User: The target is the colanic acid biosynthesis acetyltransferase wcaB domain protein from Escherichia albertii.

Target sequence: MDIDFLKECLLIEVIGGIDKRFSWSRAIRHAWRQPKRRFLFWWRIASYLYDMDNKYLKKIGKKINRNLFF

Starting binder: MSKEEIRAALAKIDDPEELYALALDQLFDFFRKMFEVDEDKLSKEELKDWDSIGDAMERFGDILDDGDSSEDDYREAIEAIAEASDKVDKFRQ

A model of the two together, with the target as the first chain:
């Protein structure tokens, strides 16, 4: 998964914007305000981080993924 | 993590991706704390503080949105998240 695909997923699934450009501030605001979209926000973030070959980011992706279902 | 622990960690981090990981870890732990806060029980004064915490989170989003953000911008954002987390602890009492 690359960053552009992640942004498109978050735009559609979390922001719900019809004619809006993606922005991290909007994605975070919607996750903050709308608990139903918070799962999708963190699920997409965890999937992206888990696929990275960076030890720090992959570790955080695993942590998030473990905590999403509990 | 306390503010002091975060500042110590920031002083030791050279790798930008480690900074990103610390920021995301703090943001995620903060979101977990928020689930424990019942907005219906907050006073109007506390709701103002709660909204200002949301503004700090949006500021982190603005730093991510800016492709030219510096390492210092990320360090400032991590400290702002830590400060916001301390404010949320007051609501959880």
């Amino acid at each position: 998964m690359d960053i552009d695909f992640l942004k498109e997923c978050l735009l559609i699934e979390v922001i719900g914007g019809i004619d809006k450009r993606f922005s991290w501030s909007r994605a975070i605001r919607h996750a903050w305000r709308q608990p139903k979209r918070r799962f999708l926000f963190w699920w997409r973030i965890a999937s992206y981080l888990y696929d990275m070959d960076n030890k720090y980011l992959k570790k955080i992706g695993k942590k998030i993924n473990r905590n999403l279902f509990f | 993590m306390s503010k002091e622990e975060i500042r110590a960690a920031l002083a030791k981090i050279d790798d930008p991706e480690e900074l990103y990981a610390l920021a995301l870890d703090q943001l995620f732990d903060f979101f977990r704390k928020m689930f424990e806060v019942d907005e219906d029980k907050l006073s109007k004064e506390e709701l103002k503080d709660w909204d200002s915490i949301g503004d700090a989170m949006e500021r982190f989003g603005d730093i991510l949105d800016d492709g030219d953000s510096s390492e210092d911008d990320y360090r400032e954002a991590i400290e702002a998240i830590a400060e916001a987390s301390d404010k949320v602890d007051k609501f959880r009492q």

Reply: Every structure and every effect on binding here is a model's prediction, with no assay behind it.

User: Is R32->H + M34->F + M57->L on the binder a gain or a loss for binding, in your view?

Reply: A predicted loss. Binder M34 packs against target W32, while R32 grazes target N67 and M57 grazes target I28 and W32. The variant has no reliable pose, so its new contacts are unknown and no single mutation can be blamed.

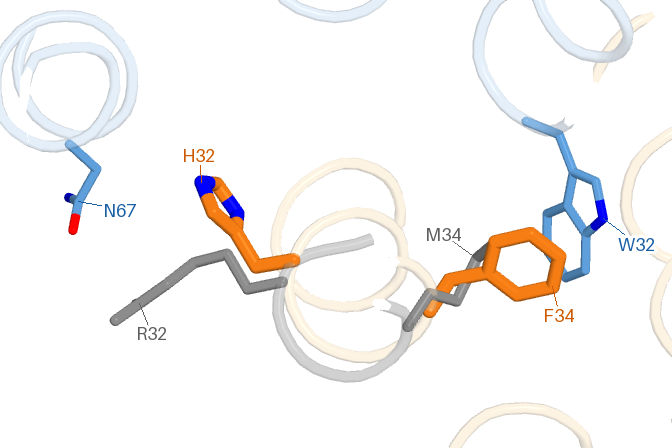
M34->F and R32->H near target W32 and N67, overlaid on the earlier pose, with old side chains gray, new ones orange and target residues blue. Each close-up shows one of several predicted models, with close polar atoms joined by dashes; only those that persist from model to model count as bonds in the text.

User: Assume L24->D + E58->Y were introduced. Is binding predicted to drop?

Reply: Yes, it is predicted to drop. Binder L24 rests on target L49, and E58 forms a salt bridge with target R29. The variant cannot be placed with confidence. Putting a charge beside a leucine and removing an ion pair could both be costly.

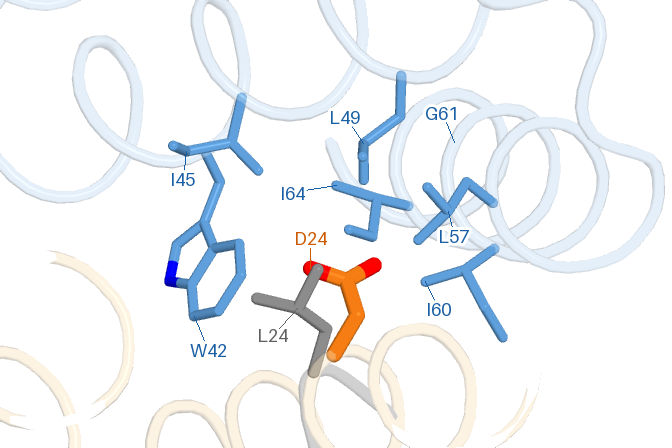
L24->D overlaid on the earlier pose, near target W42, L49, L57 and I60.

User: What's the verdict on D65->V?

Reply: Unfavourable, with weaker predicted binding. Binder D65 packs on target S23 and W24 and hydrogen-bonds to the backbone of W24 and S25. Valine's side chain cannot make those bonds, which may be why no clear pose emerges.

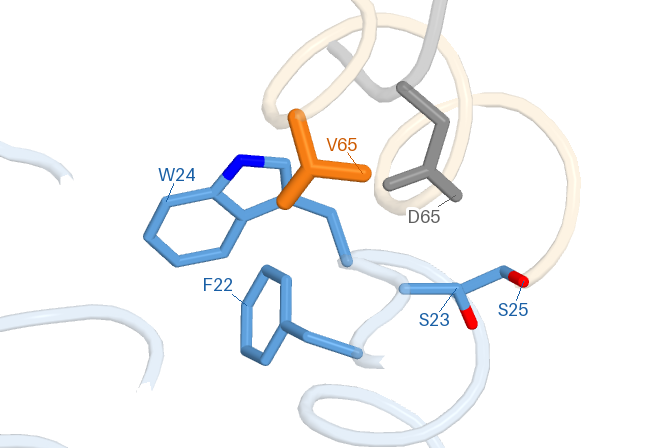
D65->V overlaid on the earlier pose, beside target S23, W24 and S25.

User: Would R32->D + M34->Y + L64->I be a gain or a loss?

Reply: A loss, by the prediction. Binder M34 and L64 lie against target W32 and W24 respectively, and R32 brushes target N67. The variant's pose is uncertain, so the contacts cannot say which change matters.

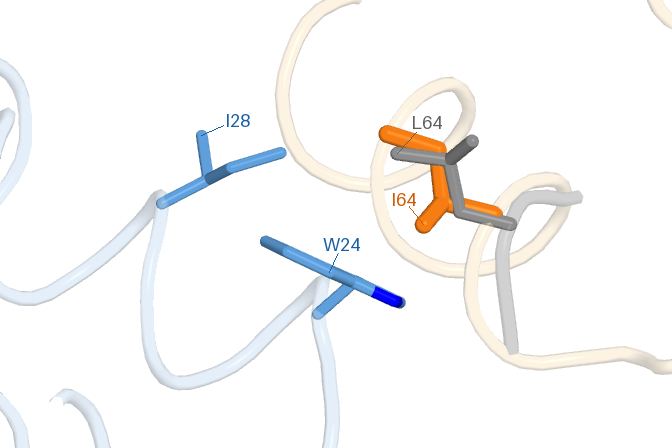
L64->I overlaid on the earlier pose, near target W24 and I28.

User: With L24->Y + E58->R, is binding expected to drop?

Reply: Yes, a drop is expected, again without a dependable pose. Tyrosine may fit poorly where binder L24 meets target L49, and arginine would put a like charge where E58 pairs with target R29.

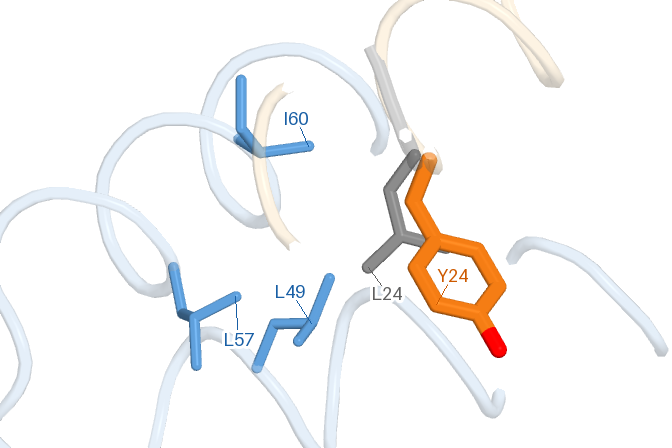
L24->Y overlaid on the earlier pose, near target L49, L57 and I60.

User: What's the verdict on F35->D?

Reply: Very favourable: predicted binding improves greatly. Binder F35 only packs against target R38, whereas D35 forms a salt bridge with it. Matching that charge appears to outweigh the packing that binder F30 and I53 lose on target W32. This becomes the working design.

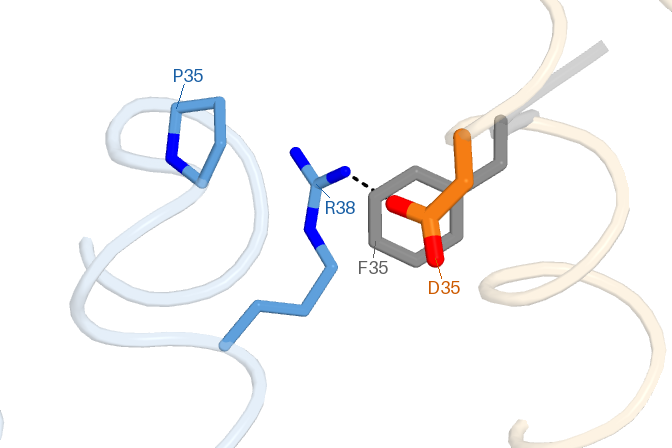
F35->D beside target P35 and R38.

User: Is F30->N + R32->A + Q93->N a gain or a loss?

Reply: A predicted gain. Binder positions 30 and 93 have no steady target contact before or after, and A32 gives up the arginine's hydrogen bond to the backbone of target N67. Elsewhere, binder E58 gains hydrogen bonds with target S25 and W32, while D51 loses its salt bridge to target R33. The contacts do not clearly explain the gain. All three mutations join the working design.

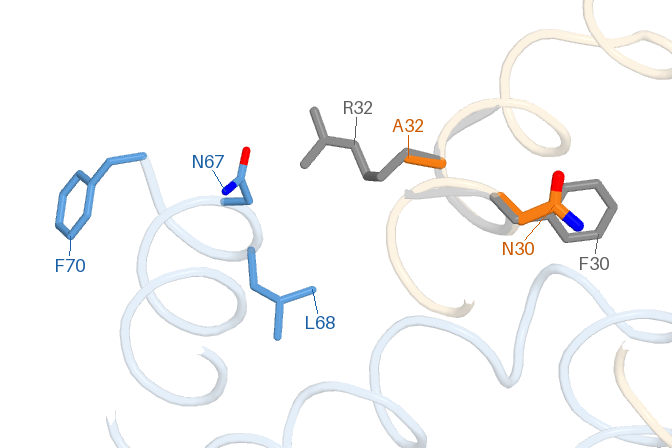
R32->A and F30->N, with target N67, L68 and F70.

User: Suppose L27->V + F31->W + G61->L. Is binding predicted to drop?

Reply: Yes, sharply, and the modelled pose is different. Binder F31 sits among target I28, A31, W32, R38 and W42, but W31 lands on target L49 and L57. V27 loses the leucine's contact with target W42, which L61 now touches, away from the glycine's place near target W24, S25 and I28. The added bulk may not fit the original arrangement.

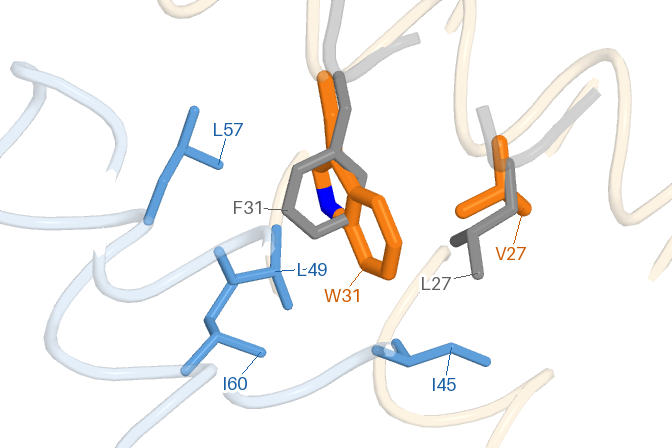
F31->W and L27->V, with the old binder overlaid on the new pose, near target I45, L49, L57 and I60.

User: What's the verdict on D65->A?

Reply: Very unfavourable, with much weaker predicted binding and no trustworthy pose. Like valine, alanine cannot replace the aspartate's hydrogen bonds to the backbone of target W24 and S25. Since a small side chain also fails, the lost bonds are a likelier cause than crowding.

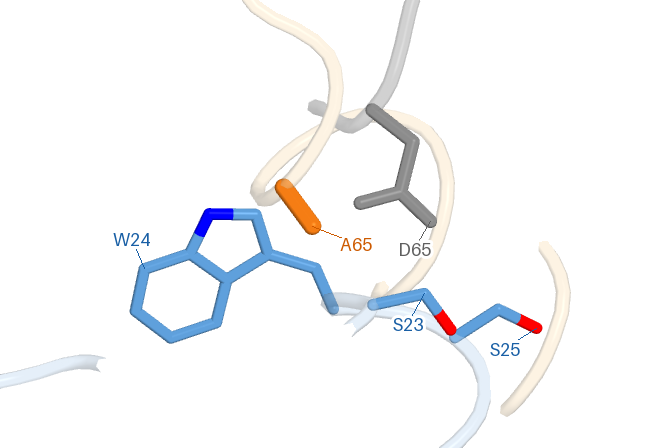
D65->A overlaid on the earlier pose, beside target S23, W24 and S25.

User: Do you see D15->Y + Y20->W + F31->T as a gain or a loss?

Reply: A computed loss. Binder T31 still touches target W32 and R38 and adds hydrogen bonds with R38 and W42, but gives up the ring's packing on I28, A31 and W42. W20 packs on target L57, which the tyrosine only grazes, and Y15 loses a faint contact with target Y56. The missing ring is a plausible cause, though it is not tested alone.

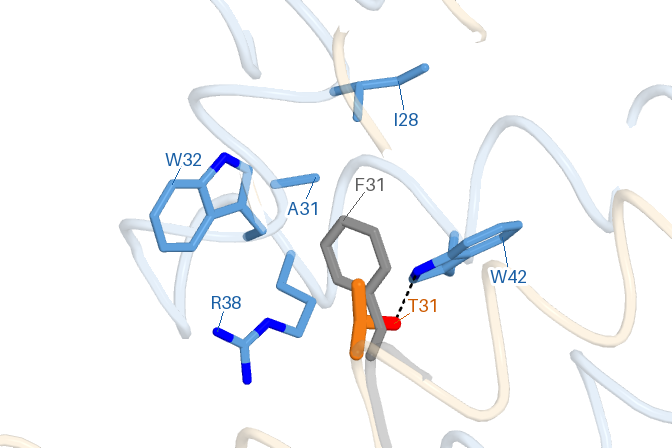
F31->T among target I28, A31, W32, R38 and W42.

User: If F31->Y + M34->A goes in, is binding predicted to drop?

Reply: No, it is predicted to rise. Binder Y31 keeps the ring against target A31, W32, R38 and W42 and adds a hydrogen bond to the backbone of target I28. A34 still touches target W32, whose hydrogen bond with binder E58 gives way to one with the backbone of binder W50. Binder E39 gains a salt bridge to target R38. The new hydroxyl may help, but the credit belongs to the pair, and both enter the working design.

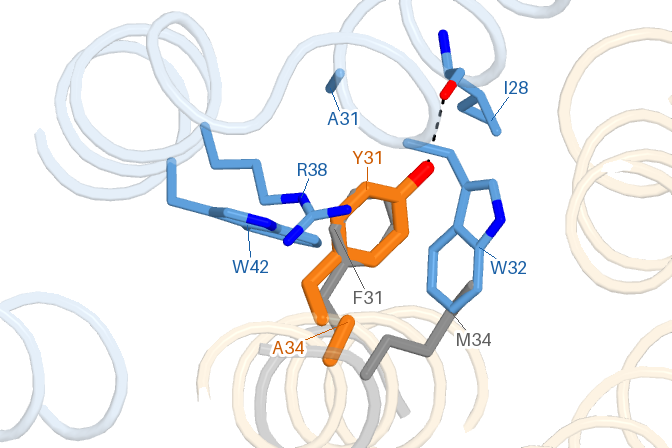
F31->Y and M34->A, with target I28, A31, W32, R38 and W42.

User: What's the verdict on E39->Q?

Reply: Neutral: predicted binding is about unchanged. Binder Q39 trades the salt bridge to target R38 for hydrogen bonds to R38 and the backbone of target R33, plus packing on target P35. Binder D51 also regains its salt bridge with R33. These exchanges seem to balance, and the working design keeps E39.

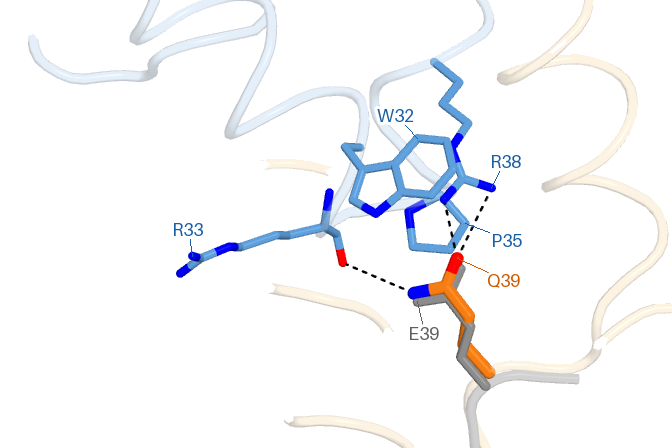
E39->Q near target W32, R33, P35 and R38.

User: Is F28->A + Y31->F a gain or a loss?

Reply: A predicted loss. Binder A28 still meets target W42 and I64 but no longer reaches target N67. F31 keeps the ring's packing without the hydrogen bond to the backbone of target I28. Either subtraction could matter.

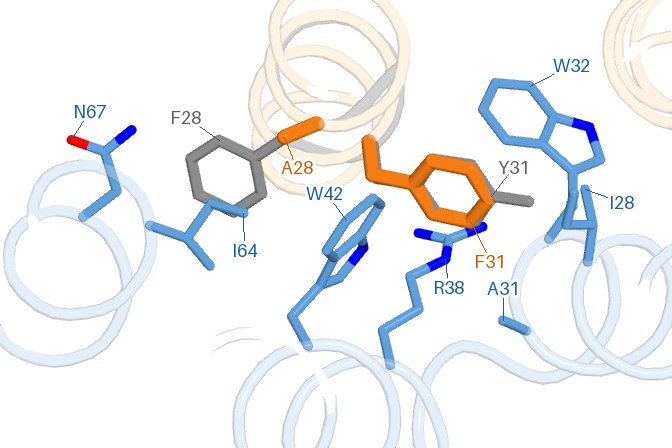
Y31->F and F28->A, with target I28, W32, W42, I64 and N67.

User: Assume D62->E. Is binding predicted to drop?

Reply: No, it is predicted to stay about level. Binder D62 hydrogen-bonds to target S25, and the longer glutamate only skims it, so that bond looks dispensable. The working design retains D62.

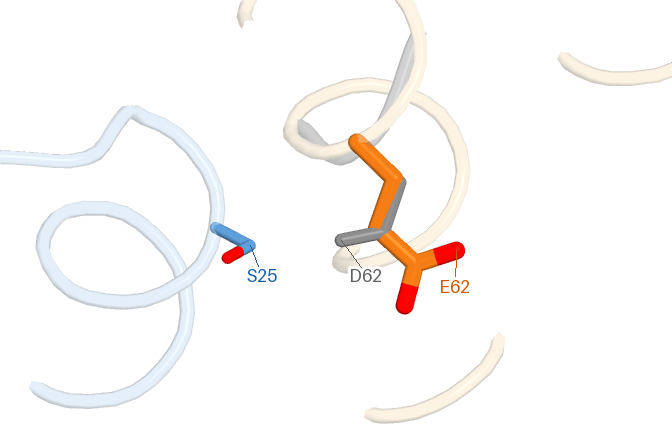
D62->E beside target S25.

User: What's the verdict on N30->D + D35->S + E58->K?

Reply: Strongly unfavourable: predicted binding is far weaker, and the pose shifts. Binder S35 and K58 lose the salt bridges to target R38 and R29, leaving only glancing contacts. D30 loses a faint touch on target W32, and binder D51 comes off target R33. Removing two partners of the target's arginines probably accounts for much of this.

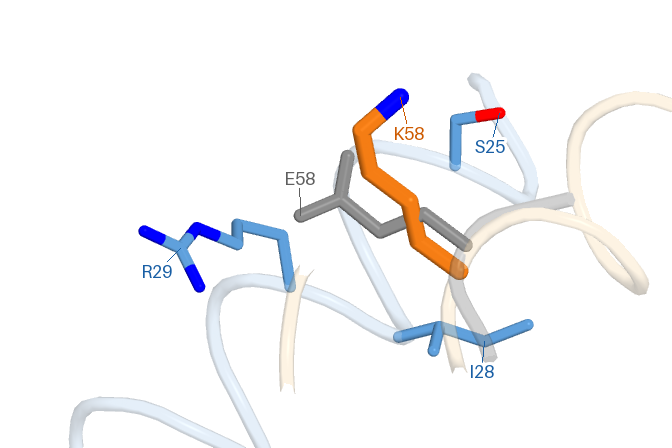
E58->K near target S25, I28 and R29.

User: Would D25->R + Y31->F be a gain or a loss?

Reply: A loss, as modelled. Binder R25 still packs on target I60, but sets a positive charge near target K63 where the aspartate makes a salt bridge. F31 again lacks the bond to the backbone of target I28. Repulsion and the missing hydroxyl may both contribute.

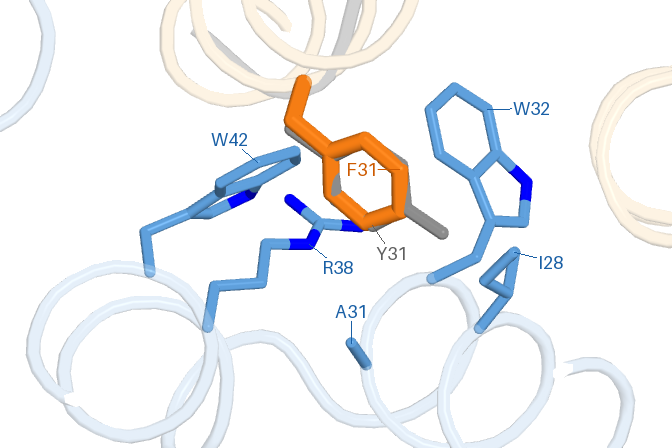
Y31->F among target I28, A31, W32, R38 and W42.

User: With D51->N + E58->K + L64->F, is binding expected to drop?

Reply: Yes, it is expected to drop. Binder N51 and F64 keep their predecessors' packing on target R33 and W24. K58 packs on target S25, I28 and R29 but cannot form the salt bridge with R29, which binder D55 picks up. Every replacement of E58 so far accompanies a predicted loss, suggesting an acid suits this spot, though it is never changed alone.

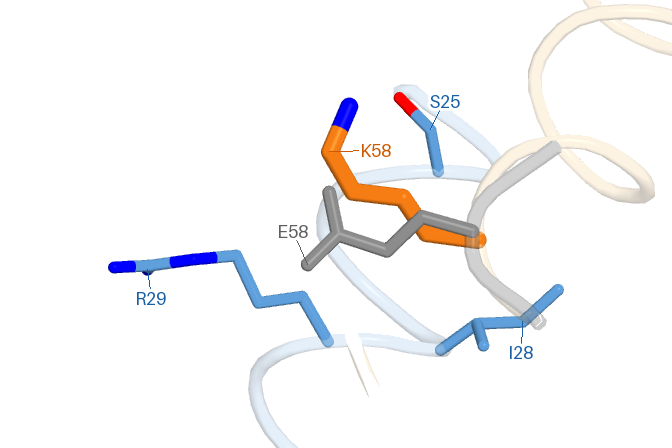
E58->K with target S25, I28 and R29.

User: What's the verdict on A21->E + L27->W + D65->T?

Reply: Very unfavourable, with far weaker predicted binding and no settled pose. Larger side chains replace binder A21, against target Y56, and L27, against target W42. Threonine also removes the carboxylate that holds the backbone of target W24 and S25. That fits the other results at position 65, though crowding could add to it.

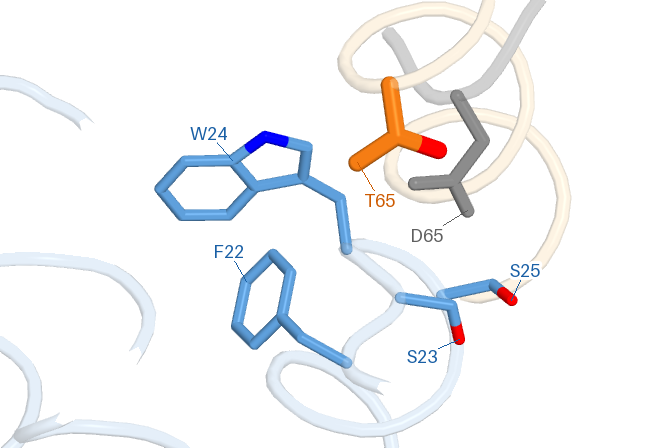
D65->T overlaid on the earlier pose, beside target S23, W24 and S25.

User: Is Y20->E + D29->E + F60->L a gain or a loss?

Reply: A predicted gain. Binder E20 packs on target L57, which the tyrosine only brushes. E29 preserves the salt bridge to target K63, and L60, like the phenylalanine, scarcely meets target I28. Such small contact changes do not single out a cause. All three join the working design.

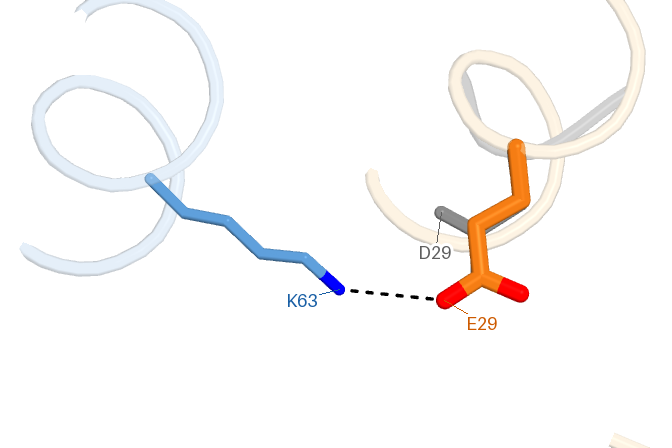
D29->E beside target K63.

User: Which design comes out best, and what does this target want?

Reply: The best carries Y20->E + D29->E + F30->N + F31->Y + R32->A + M34->A + F35->D + F60->L + Q93->N. It has a confidently modelled interface and far better predicted binding than the start.

Final binder: MSKEEIRAALAKIDDPEELEALALDQLFENYAKADEVDEDKLSKEELKDWDSIGDAMERLGDILDDGDSSEDDYREAIEAIAEASDKVDKFRN

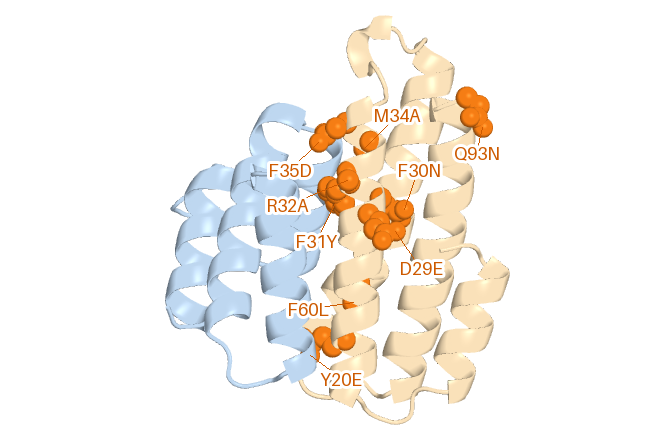
The whole final complex, with the target pale blue, the binder pale orange and side chains that differ from the start as orange spheres.

The predictions favor acidic binder residues facing the target's positive charges: D35 at target R38, E58 at R29, and D25 and E29 at K63. D35 has the clearest support, since it brings a large gain alone. They also favor aspartate at binder position 65, bonded to the backbone of target W24 and S25.

The packing they favor centres on target W32 and W42. Binder Y31 touches both and bonds to the backbone of target I28, with binder L27 and F28 on W42 and binder A34, W50, I53 and M57 on W32. Binder position 39 tolerates glutamine, and 62 tolerates glutamate.

The predictions argue against replacing binder D65. Less certainly, because these changes come with others, they disfavor positive charges at binder positions 25 and 58, tryptophan or threonine at 31, and aspartate or tyrosine at 24.